Scientist: The target is an IPT/TIG domain-containing protein from unclassified Acidobacteriota: MTDVDGLHSSFLTTDENGQRLFAITSSGGTPQNAALTLVQLAAVPLGIRTVAPATVSAMAGATLTIRGSGFQSGTIVTINGKSAAVTFKVPTLFLVVIPSLTPGSQQIVITNPDGESVSLDAAFFAN

The starting minibinder is: SNVEYRVERRNGRAVLRGRDPAGEPVVVEAPTILEALRRARVEEPVAMGYRVTIWAPYEERDAFEATARELAQ

How does it sit?

Colleague: Binder strand 4 pairs through backbone hydrogen bonds with target A34, L36, L38 and Q40. Helix 2 covers target F11, F22 and I24, and the loop before strand 4 reaches target R20, R49 and P91. Structures and binding outcomes here are all computed, not measured.

Scientist: Does E44D/E65G improve the fit?

Colleague: No, predicted binding worsens. The shorter D44 loses the salt bridge to target R49, and G65 gives up contact with target F11. Glycine may also destabilize the helix.

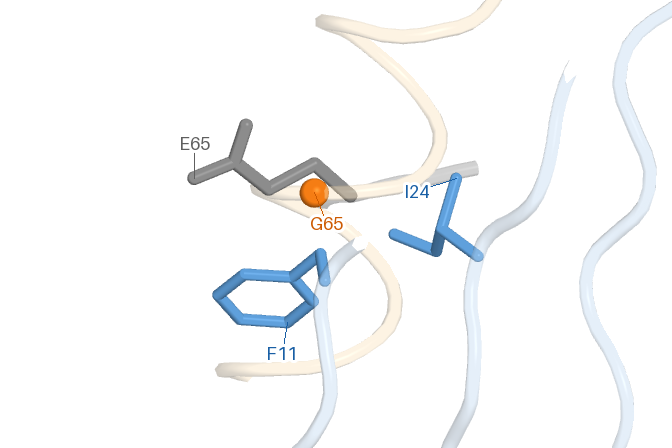
E65G near target F11 and I24, with the old side chain gray, the new orange and target residues blue. In every panel, a dashed line is a polar contact in that particular model; the text goes by what most predictions agree on, which may be fewer bonds.

Scientist: How does Y50W/F64L compare with the baseline?

Colleague: It is predicted to bind better, and becomes the baseline. W50 keeps the backbone bond to target Q40, and its larger ring reaches target P91. L64 leaves target I24 but still covers A34, A35 and L36, while binder A68 gains target L36. Either mutation could be responsible.

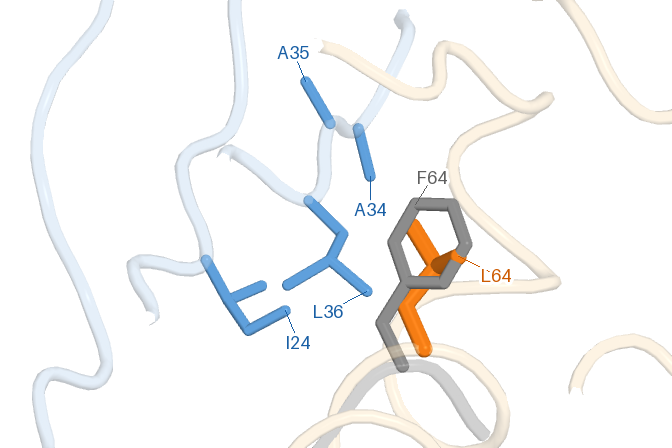
F64L with target I24, A34, A35 and L36.

Scientist: Does the binder attach better after A47L/A72E?

Colleague: No, less well in the prediction. Binder residues 47 and 50 both lose target P91, suggesting leucine fits this loop poorly. E72 trades contact with target D15 for a hydrogen bond to T13, bringing a negative charge into an acidic neighborhood.

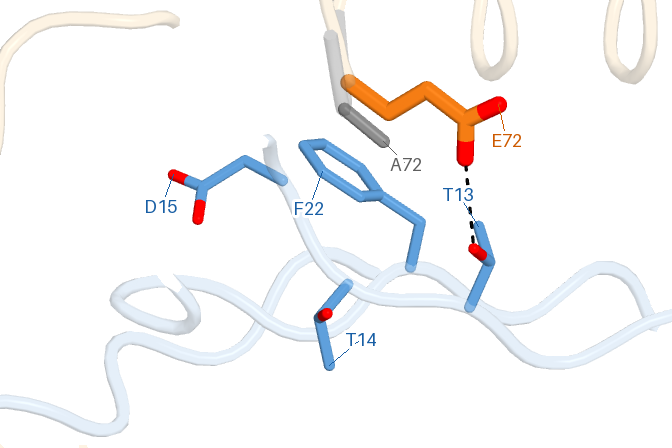
A72E with target T13, T14, D15 and F22.

Scientist: Should I expect E43L/A47L to leave binding intact?

Colleague: No, expect it to be far worse. The backbone bond from binder residue 43 to target R20 disappears, and L47 again misses target P91. Binder E44 also loses its salt bridge, as though the whole loop shifts.

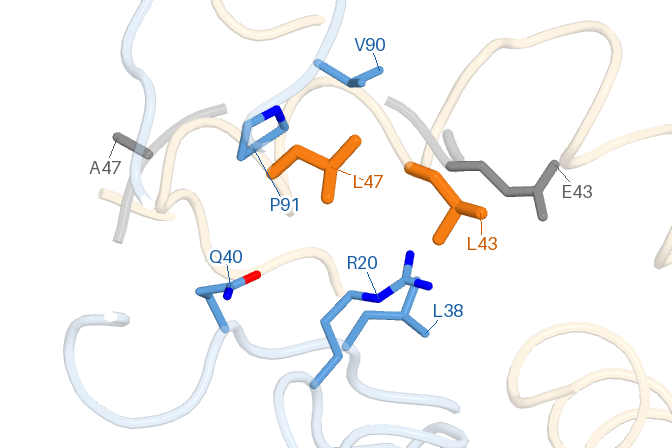
A47L/E43L with target R20, L38, Q40 and P91, the old binder overlaid on the new pose.

Scientist: Does binding go down with L37K/L71I?

Colleague: Yes, predicted binding drops sharply. I71 still meets target F22. Binder L37 has no lasting target contact, whereas K37 places a charged side chain against hydrophobic target L38, which may be costly. Binder I54 also loses side-chain contact with target L36.

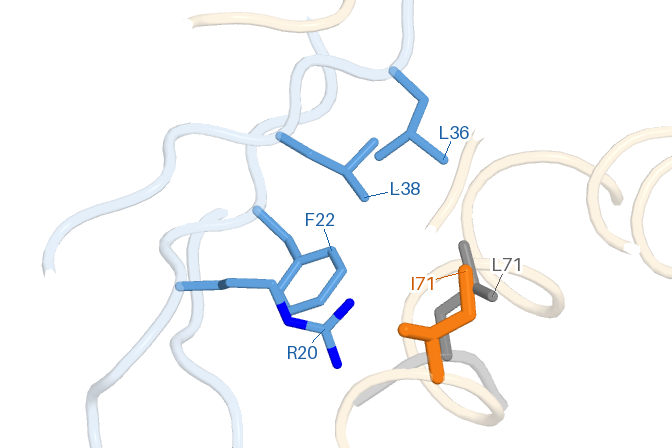
L71I with target R20, F22, L36 and L38.

Scientist: Is R6Y/E65M likely to gain or lose affinity?

Colleague: Likely neither, so the baseline stays. Y6 drops the hydrogen bond to target N33 and binder E44 loses its salt bridge, while M65 rests against target F11 as glutamate does. Those polar links seem dispensable, unless methionine compensates.

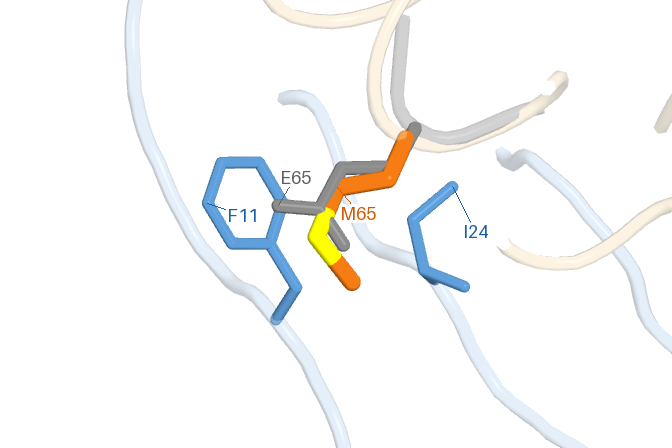
E65M with target F11 and I24.

Scientist: Does P57N/R61Y improve complementarity?

Colleague: No, modelled binding worsens. Residue 57 only grazes the target either way. Y61 goes beyond arginine's faint contacts, meeting target H8 and I24 and hydrogen-bonding to the backbone of S9 and F11. Losing proline's rigidity, or the rearranged loop contacts at target R20 and R49, may outweigh that.

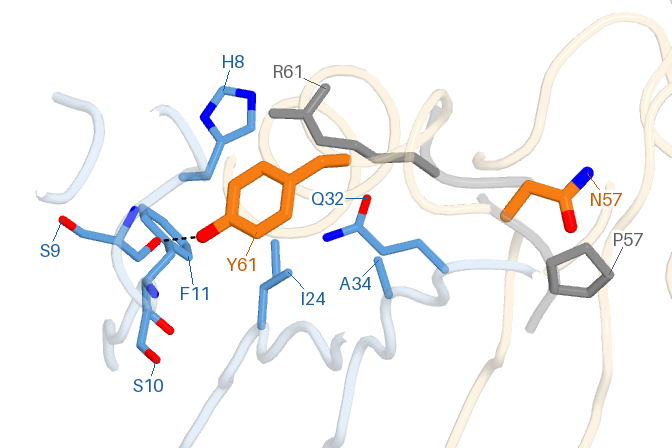
R61Y/P57N with target H8, S9, F11, I24 and Q32.

Scientist: Where does the A22M/R61M variant stand against the baseline?

Colleague: It is predicted to bind worse. Both original residues only brush the target, whereas M22 reaches target K89, V90 and L93, and M61 reaches target I24, S26 and A34. These added contacts don't explain the decline.

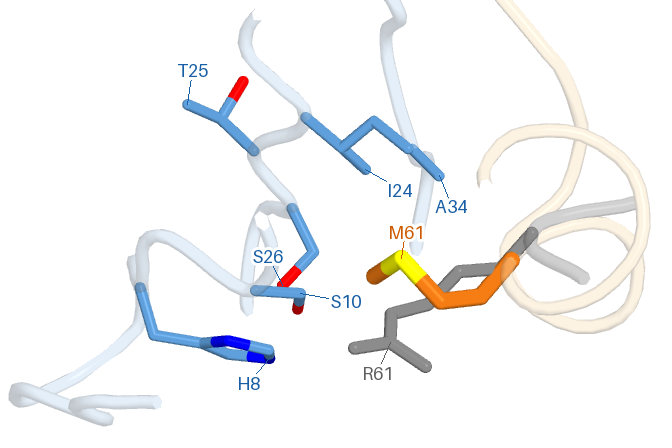
R61M with target I24, S26 and A34.

Scientist: Does it attach better with A56G/L64G?

Colleague: No, the prediction is far worse, with no reliable placement of the binder. In the baseline, A56 pairs with target A34 and L64 covers target A34 through L36. Glycines probably loosen both strand and helix while removing hydrophobic cover.

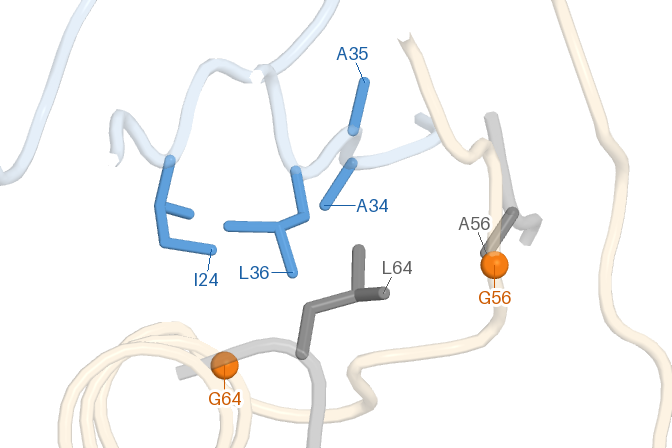
L64G/A56G with target I24, A34, A35 and L36.

Scientist: Will E44A/Y58R change binding?

Colleague: Yes, it is predicted to weaken greatly. A44 cannot form the salt bridge to target R49. R58 keeps the backbone bond to target Q32 and adds another hydrogen bond there, but loses target S26. Tyrosine's flat ring may suit that surface better.

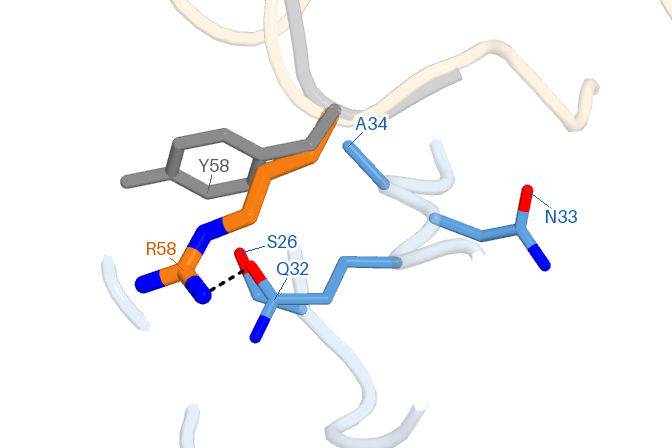
Y58R with target S26, Q32, N33 and A34.

Scientist: Does binding fall after E44M/L71I?

Colleague: No, predicted binding rises, making this the baseline. M44 abandons target R49 and just skims target R20, which binder P45 now contacts. I71 meets target F22 as leucine does. The loop may settle better, though neither mutation is isolated. Since I71 is tolerated here, L37K probably caused the earlier drop.

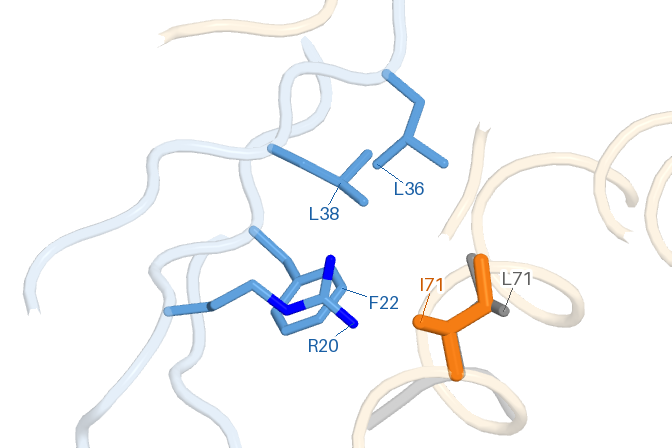
L71I with target R20, F22, L36 and L38.

Scientist: Would E43R/W50Y gain or lose affinity?

Colleague: It is likely to lose a great deal. R43 loses the backbone bond to target R20 and sits near target R49, where like charges probably repel. Y50 touches target F88 and P91, but its backbone bond to Q40 is gone.

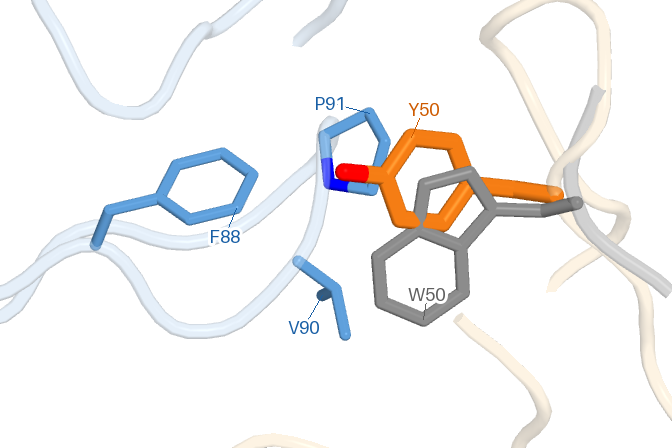
W50Y with target F88, V90 and P91.

Scientist: Does R41K/R51F improve the interface?

Colleague: No, computed binding is much worse. K41 loses the contact arginine makes with target R49 despite their like charges. F51 adds target T37 to its contact with V39, but binder P45 loses target R20 and V44, so loop disruption may contribute.

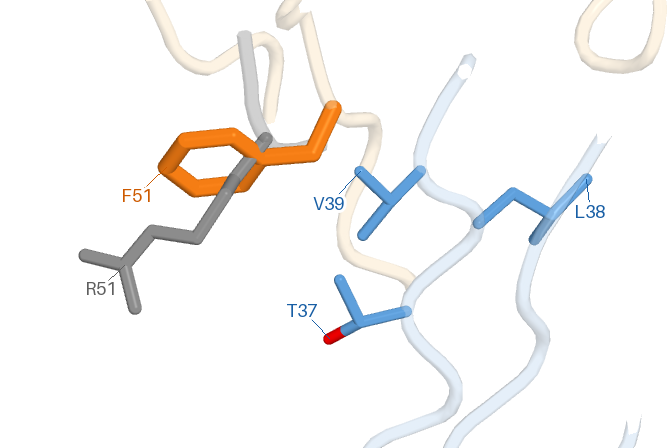
R51F with target T37, L38 and V39.

Scientist: How does R69M/A72F compare?

Colleague: It is predicted to bind worse than the baseline. M69 retains target F11, and F72 extends beyond target D15 and F22 to T14, R20, L21 and L38. Yet binder A68 loses target F11 and binder I71 loses target F22, suggesting the ring wedges the helix away.

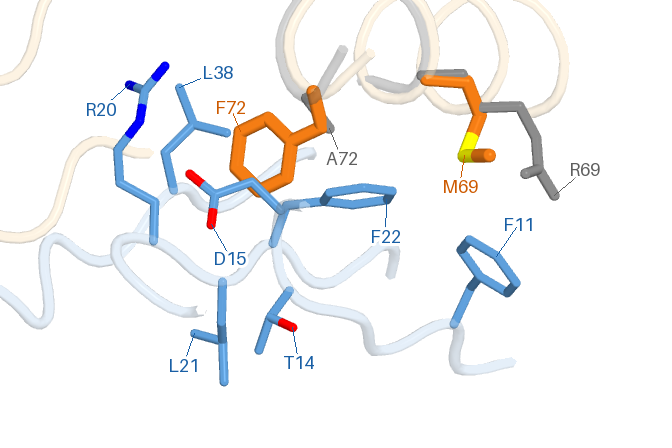
A72F/R69M with target F11, D15, R20, F22 and L38.

Scientist: Is attachment better with P21L/W55F?

Colleague: No, it is predicted to be far weaker. L21 firms up proline's faint contact with target V90, but the smaller ring of F55 keeps only target A35, losing N33. Tryptophan's breadth or proline's stiffness may matter.

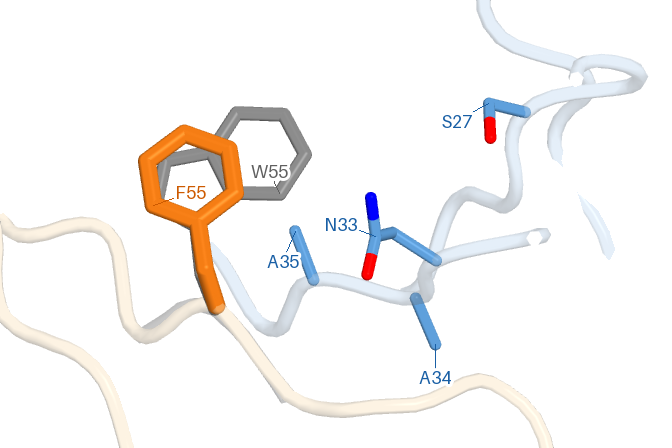
W55F with target S27, N33, A34 and A35.

Scientist: Should P21V/A56G leave binding intact?

Colleague: No, expect it to worsen. V21 meets target V90 and G56 still pairs with target A34, but binder Y58, E65 and A68 lose target N33, I24 and F11, respectively. This milder decline suggests that L64G contributed substantially to the double-glycine result.

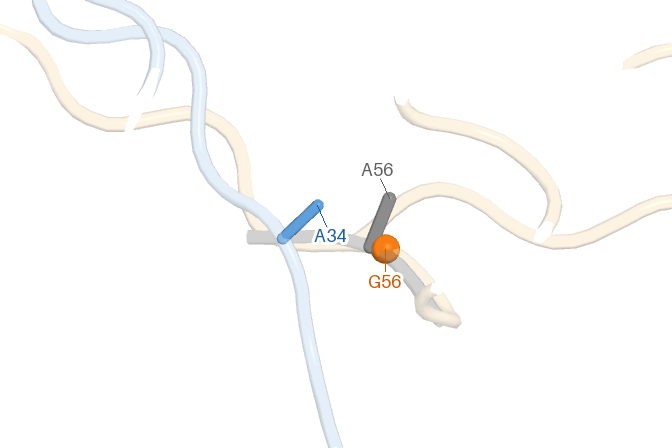
A56G with target A34.

Scientist: Does binding go down with E43P/P45S?

Colleague: Yes, steeply in the prediction. Proline has no backbone NH, and P43 loses the bond to target R20, though binder M44 picks one up. S45 only grazes target R20, Q40 and V44, which P45 rests against. Binder G49 also unpairs from target Q40, so moving the proline probably reshapes the loop.

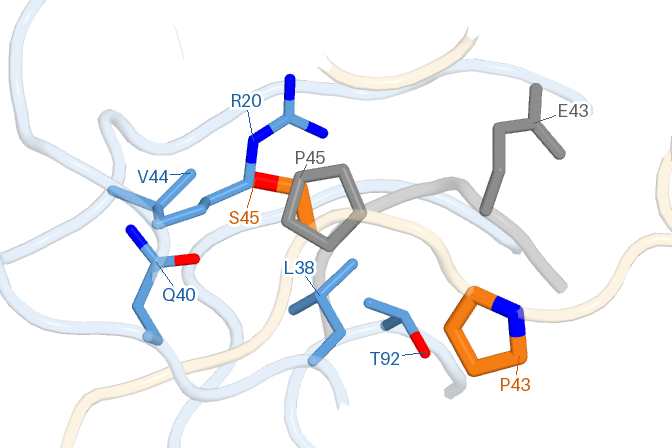
P45S/E43P with target R20, Q40, V44 and T92.

Scientist: Which design is best overall?

Colleague: The one carrying E44M/Y50W/F64L/L71I, with a confidently modelled interface and far better predicted binding than the start: SNVEYRVERRNGRAVLRGRDPAGEPVVVEAPTILEALRRARVEMPVAMGWRVTIWAPYEERDALEATAREIAQ

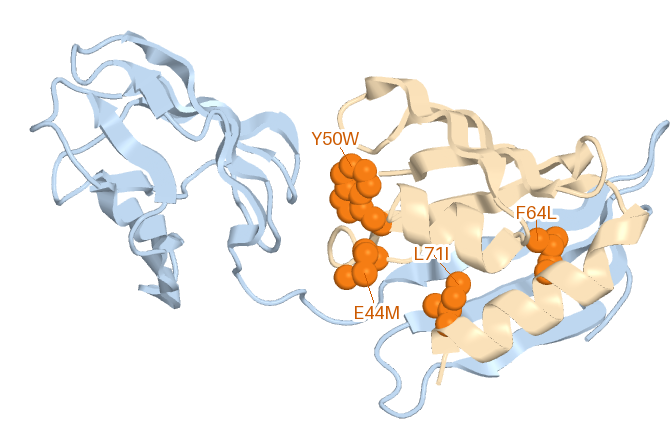
The final complex, target pale blue and binder pale orange, with changed side chains as orange spheres.

Scientist: What does this target want from a binder?

Colleague: The predictions favor a strand paired with target A34 through Q40, using binder G49, W50, V52, I54 and A56. They favor broad aromatics along it: W50 at target P91, W55 at target N33 and A35, and Y58 at target S26 and Q32. The helix does best with modest hydrophobic side chains, L64, A68, I71 and A72, over target F11, F22 and L36. In the loop, they favor E43 bonded to target R20, a rigid P45 and a small A47, while the salt bridge from position 44 is optional.

Because the mutations come in pairs, individual blame is tentative. Still, the predictions argue against new glycines in the strand or helix, positive charge at binder 37 or 43, bulk at 47 or 72, and replacing the prolines. Extra contacts alone do not reliably improve predicted binding.